Q: The target is a PqqD family protein from Entotheonella, possibly a single domain of it: MATSETIDLETVVRRSEQILWSSAGEDLVALHLEKGVYYGLDAMGAQVWEILDGEMTVKELCGRLLQHYDVEAAICETDTLAFIEPCVRMGLIDVVDPQDS

The starting minibinder is: QESIEIKLVEFVNKNGYFHMYKYEVEKPLLGESYHEEVLDIIKEHVKKRQEKKKGLKPFFKKR

Here is the predicted structure of the unmutated complex.
């Protein structure tokens, strides 16, 4: 199973500890301390960020989003994966490496 | 006397439901307080953008 660049529903993710963040209205502004890069997330991305207050699979994250939004589960899963992948690539979200061994 | 300049780099997710922006800051690290200063500037920029709404995307219906 691929890890760093391939994310699926079973991947465990969490907020990166290198991120300082603050709310800006419905949006969220985040700073990657080590890279010195700033990001903005819209209201939907801010909701994902708030839900990720610990470690969880992408599937569990989707389950929580479905409690807040009236959307088909398959669409929620697809969109969440499409959001999480760039977040991992840019260092906003870490993949938790459980090491199955 | 240095000014902080921010460049907005728009970044849109595949389906447009999640919209992420990347900001580039030209000012180098100047000590412990620079992060707060830059965050304040970016938050103002975000607030103004929300008032004008651009790059709209479909949203999930909130429950």
């Amino acid at each position: 199973m691929a890890t760093s660049e391939t994310i699926d529903l079973e991947t465990v993710v969490r907020r990166s500890e290198q991120i300082l963040w603050s709310s800006a209205g419905e949006d969220l502004v985040a700073l990657h301390l080590e890279k010195g890069v700033y990001y903005g997330l819209d209201a939907m991305g801010a909701q994902v960020w708030e839900i990720l207050d610990g470690e969880m699979t992408v599937k569990e994250l989707c389950g929580r989003l479905l409690q807040h939004y009236d959307v088909e589960a398959a669409i929620c899963e697809t969109d969440t994966l499409a959001f999480i992948e760039p977040c991992v690539r840019m260092g906003l979200i870490d993949v938790v490496d459980p090491q199955d061994s | 006397q240095e000014s902080i300049e921010i460049k907005l780099v728009e970044f849109v997710n595949k389906n447009g439901y999640f919209h992420m922006y990347k900001y580039e800051v030209e000012k180098p690290l100047l000590g412990e307080s620079y992060h707060e200063e830059v965050l304040d500037i970016i938050k103002e920029h975000v607030k103004k953008r929300q008032e004008k709404k651009k790059g709209l995307k479909p949203f999930f219906k909130k429950r």

How does it sit on the target?

A: It has no reliable placement. All structures and outcomes here are computed, with designs judged at their predicted interface rather than measured.

Q: Are binder substitutions Tyr17 to Trp, Tyr21 to Gln and Tyr34 to Phe likely to make it stickier?

A: No, likely less sticky, so the start remains the running best. The first two lie in the second strand, the third in a loop. Without a settled pose, contacts cannot explain the result.

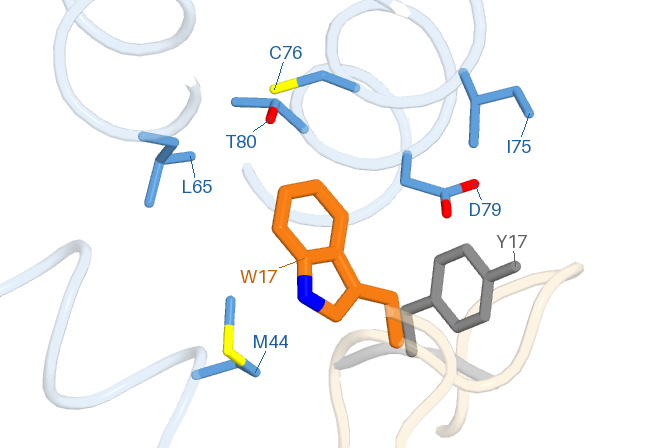
Tyr17 to Trp near target Met44 and Asp79, with the old side chain gray, the new orange and target residues blue. Only one of the repeated predictions is pictured each time, with dashes for its possible hydrogen bonds; only those that persist from model to model count as bonds in the text.

Q: Imagine only Lys61 to His, in the binder's tail. How would affinity compare?

A: Predicted affinity is roughly unchanged and the placement still uncertain. Lys61 stays.

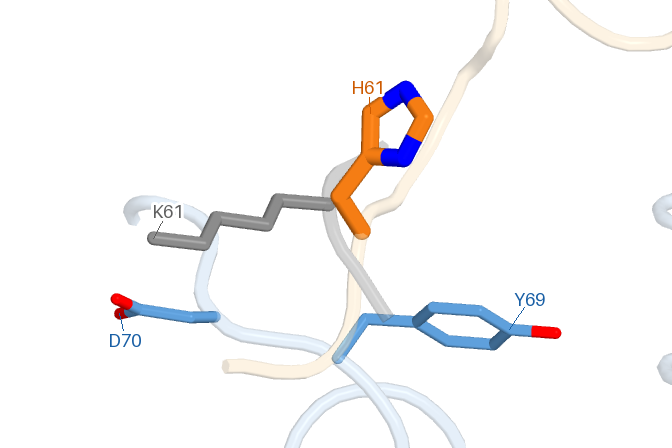
Lys61 to His near target Tyr69 and Asp70.

Q: Could Phe18 to Leu with Met20 to Arg cost some grip?

A: Yes, the predicted grip loosens, so neither is kept. The second strand loses a ring and gains a charge, but no dependable pose shows which matters.

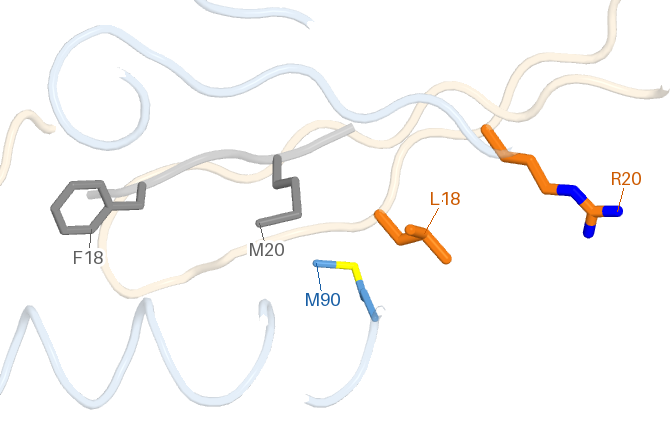
Phe18 to Leu and Met20 to Arg near target Met90, with the old binder laid onto the new pose.

Q: Are Met20 to Ile, Leu29 to Phe and Arg49 to Glu likely to add stickiness?

A: Yes, likely stickier; this mutant becomes the running best. A defined pose emerges, with Ile20 nestled against target Leu41, Phe83, Pro86 and Met90. Branched, nonpolar isoleucine suits both a strand and that greasy patch. Loop Phe29 and helix Glu49 make no steady target contact, though their contribution cannot be excluded.

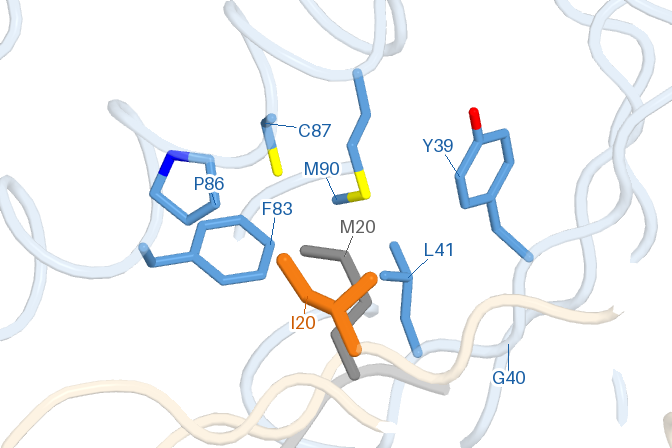
Met20 to Ile among target Leu41, Phe83, Pro86 and Met90.

Q: How would affinity compare with Val38 to Ile alone?

A: It is predicted to be higher, and Ile38 is carried forward. Both side chains reach from the binder's helix to target Tyr38; the extra carbon may fit the ring more snugly.

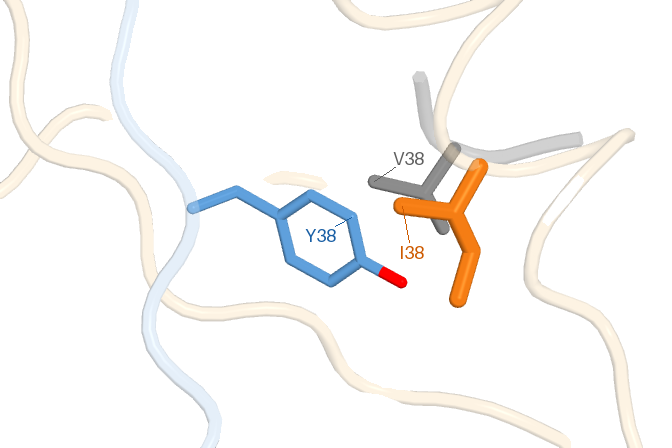
Val38 to Ile beside target Tyr38.

Q: Could Tyr23 to Phe with Gln50 to Arg weaken the grip?

A: No, the modelled grip stays about the same, and neither is adopted. Strand position 23 keeps its backbone hydrogen bond to target Tyr38 but loses touch with target Tyr39. Helix position 50 trades packing on target Asp42 for a salt bridge to target Asp27.

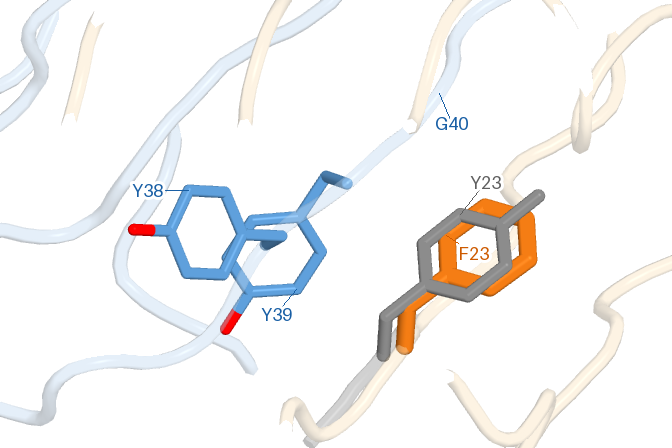
Tyr23 to Phe beside target Tyr38 and Tyr39.

Q: Is a mutant with Glu10 to Asp and Arg63 to Tyr likely to be stickier?

A: No, likely less sticky, so it is dropped. In the first strand, shorter Asp10 loses the salt bridge to target Arg89 and the contact with target Met90. At the tail's end, Tyr63 still packs but lacks arginine's hydrogen bonds to the backbone of target Leu66 and Tyr69. Either loss could matter.

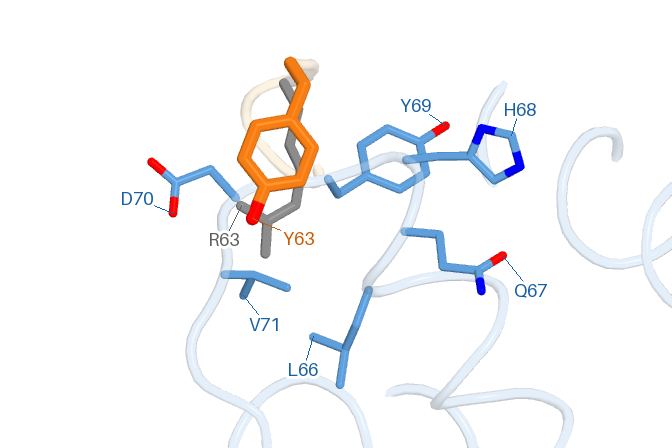
Arg63 to Tyr along target Leu66 to Val71.

Q: Imagine Tyr23 to Phe by itself. How does affinity compare?

A: Predicted affinity is lower, so Tyr23 stays. Local contacts persist, leaving the cause unclear, although binder Glu10 loses its bridge to target Arg89. Arg50 may have offset this cost earlier.

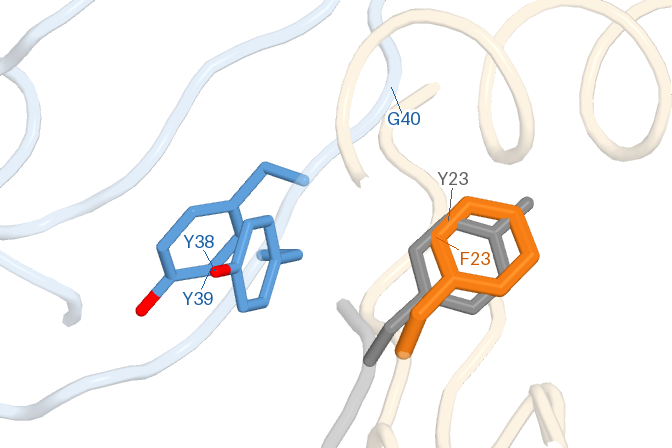
Tyr23 to Phe near target Tyr38, Tyr39 and Gly40.

Q: Could Lys43 to His with Val46 to Met loosen the hold?

A: No, it is predicted to tighten, and both helix substitutions are kept. His43 gives up lysine's hydrogen bonds to target Ser22 and Ser23 for bonds to target Asp27 and the Ala24 backbone. Valine touched only target Asp27, whereas longer Met46 also reaches target Gly40 and Leu41. Either could supply the gain.

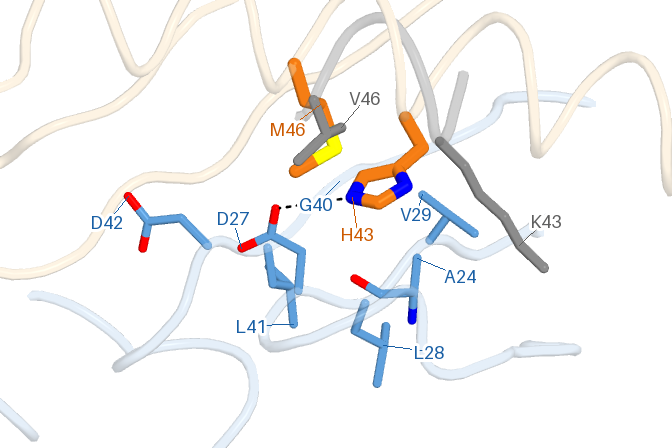
Lys43 to His and Val46 to Met near target Ala24, Asp27 and Leu41.

Q: Are Ile20 to Val, Ile42 to Val and Phe59 to Trp likely to add stickiness?

A: No, likely less sticky; none is retained. Val20 no longer reaches target Pro86, while helix Val42 still meets target Tyr38. In the tail, Trp59 leaves target Ala43 and gains contacts including a hydrogen bond to target Asp79, but binder Phe60 loses target Met44 and Tyr69. The larger ring may displace its neighbour.

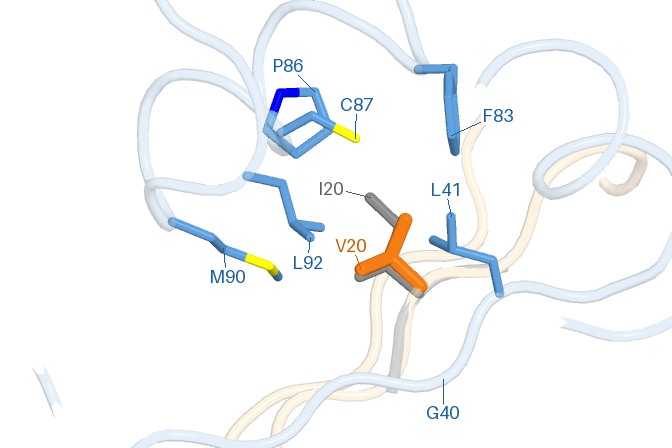
Ile20 to Val near target Leu41, Phe83 and Pro86.

Q: What about affinity with His35 to Phe and Phe59 to Ala?

A: It is computed to be higher, making this the running best. Helix Phe35 gives up histidine's hydrogen bond to target Tyr38 but still lies against target Leu20 and Leu31, which plausibly prefer a nonpolar ring. Ala59 preserves contact with target Ala43 and Met44, so bulk seems unnecessary there. Binder Tyr17 also gains a backbone hydrogen bond to target Met44, while binder His19 loses its backbone bonds to target Asp42.

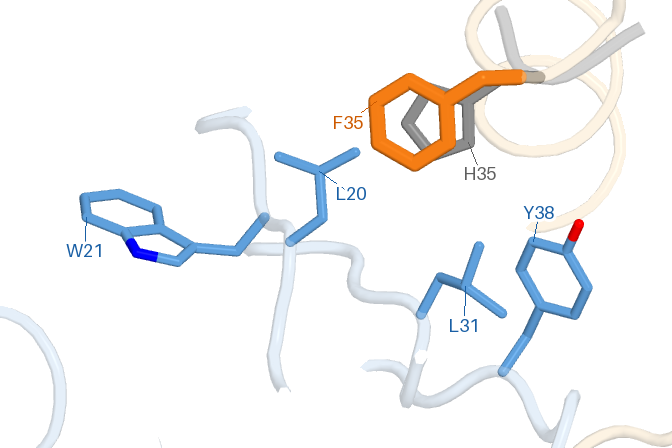
His35 to Phe beside target Leu20, Leu31 and Tyr38.

Q: On this background, could Tyr23 to Phe cost grip?

A: Yes, the predicted grip loosens, and tyrosine remains. Contacts with target Tyr38 survive, but binder Asn15 and Tyr17 lose their hydrogen bonds to target Asp79 and Met44. Why a missing hydroxyl acts so far away is unclear.

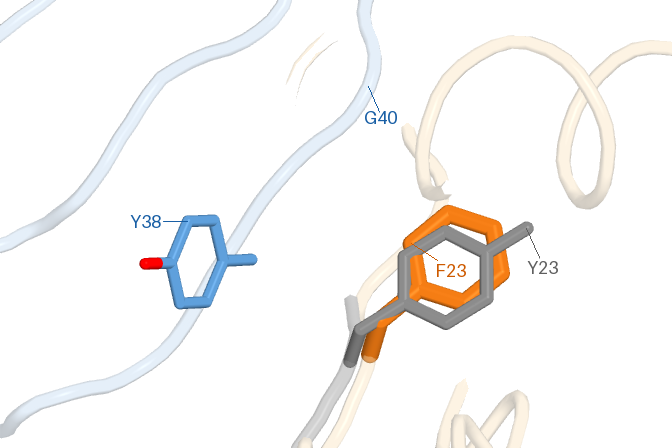
Tyr23 to Phe near target Tyr38 and Gly40.

Q: Is pairing Tyr23 to Phe with Gln50 to Arg now likely to be stickier?

A: No, likely less sticky, so both are discarded. Phe23 holds its contacts, and position 50 swaps a hydrogen bond with target Asp42 for a salt bridge with target Asp27, which does not rescue this mutant.

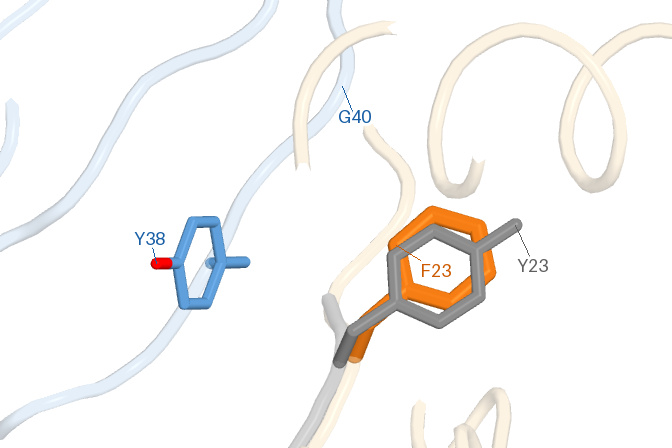
Tyr23 to Phe, from the double mutant, near target Tyr38 and Gly40.

Q: Imagine just Asn15 to Val. How would affinity compare?

A: Predicted affinity is far lower, so Asn15 stays. In the loop between the binder's strands, valine still touches target Asp79 but cannot replace asparagine's hydrogen bond. Binder Tyr17 and Tyr21 lose hydrogen bonds too, suggesting that this loop positions the strand.

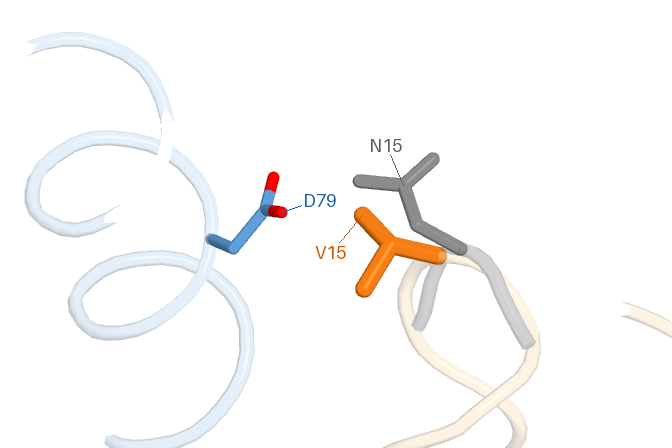
Asn15 to Val beside target Asp79.

Q: Could Lys22 to Thr cost some grip?

A: Yes, the modelled grip loosens sharply, and lysine is retained. Its long side chain spans target Val37 and Tyr39, whereas threonine reaches only the latter. Hydrogen bonds shift along the same strand, so length may help seat it.

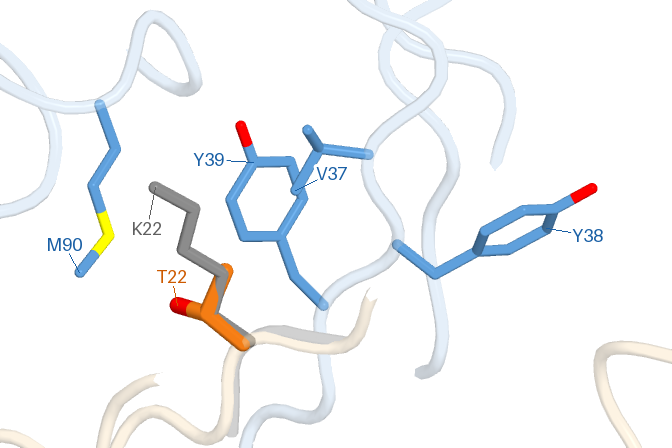
Lys22 to Thr near target Val37 and Tyr39.

Q: Are Phe18 to His and Tyr21 to Trp likely to make it stickier?

A: No, likely much less sticky, and both are dropped. Phe18 rests against target Met44, Val48, Asp79 and Phe83; the more polar histidine bonds to the Asp79 backbone but loses the first two. Trp21 keeps the backbone pairing with target Gly40 but loses tyrosine's hydrogen bond to target Asp42. Both changes may contribute.

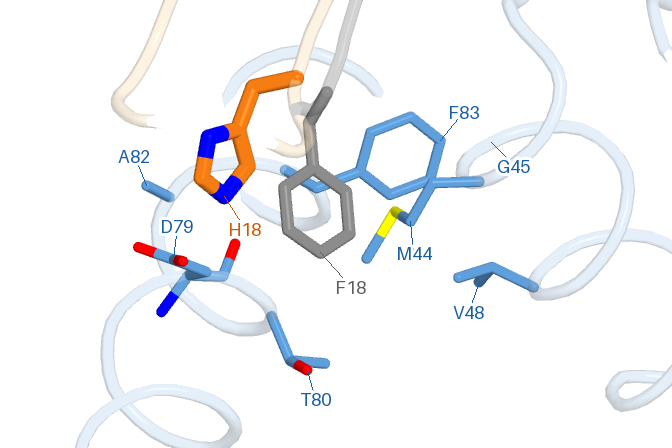
Phe18 to His among target Met44, Val48, Asp79 and Phe83.

Q: How would affinity compare with Tyr17 to Asp and Leu30 to Glu?

A: It is predicted to be far lower, so neither is kept. Asp17 loses tyrosine's packing and backbone bond with target Met44 and brings a negative charge close to target Asp79. That is the likelier cause, since loop position 30 has no steady target contact either way.

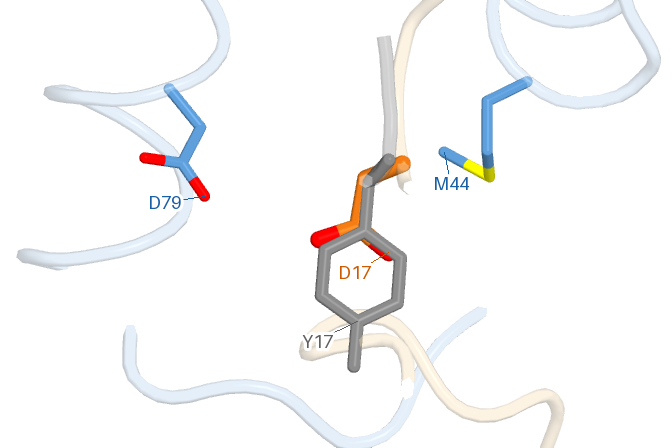
Tyr17 to Asp near target Met44 and Asp79.

Q: Which design is best overall?

A: The one carrying Ile20, Phe29, Phe35, Ile38, His43, Met46, Glu49 and Ala59: QESIEIKLVEFVNKNGYFHIYKYEVEKPFLGESYFEEILDIIHEHMKKEQEKKKGLKPAFKKR

Its interface is confidently modelled, and it is predicted to bind far better than the start.

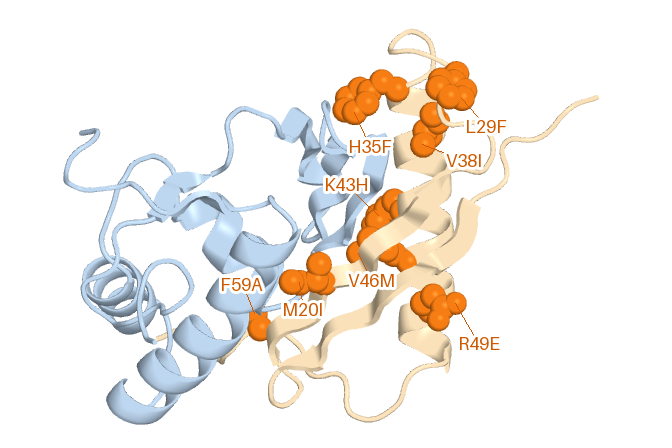
The final complex, target pale blue and binder pale orange, with side chains that differ from the start as orange spheres.

Q: What does this target want from a binder?

A: The predictions favor a strand pairing with the backbone of target Tyr38 and Gly40, with nonpolar binder Phe18 and Ile20 covering the patch around target Phe83. Along that strand they favor tyrosines at 17, 21 and 23 and a long side chain at 22, with Asn15 just before it bonding to target Asp79.

On the binder's helix, the favored set is hydrophobic Phe35, Ile38 and Met46, plus His43 bonding to target Asp27. Binder Glu10 reaches target Arg89, while tail Phe60 and Arg63 hold the region around target Tyr69, with alanine sufficient at 59. Several of these preferences rest on combined substitutions.

The predictions argue against shortening side chains that reach the target, removing the Tyr23 hydroxyl, putting polar groups in the hydrophobic patch, or placing a greasy or acidic side chain where the binder meets target Asp79 from positions 15 and 17.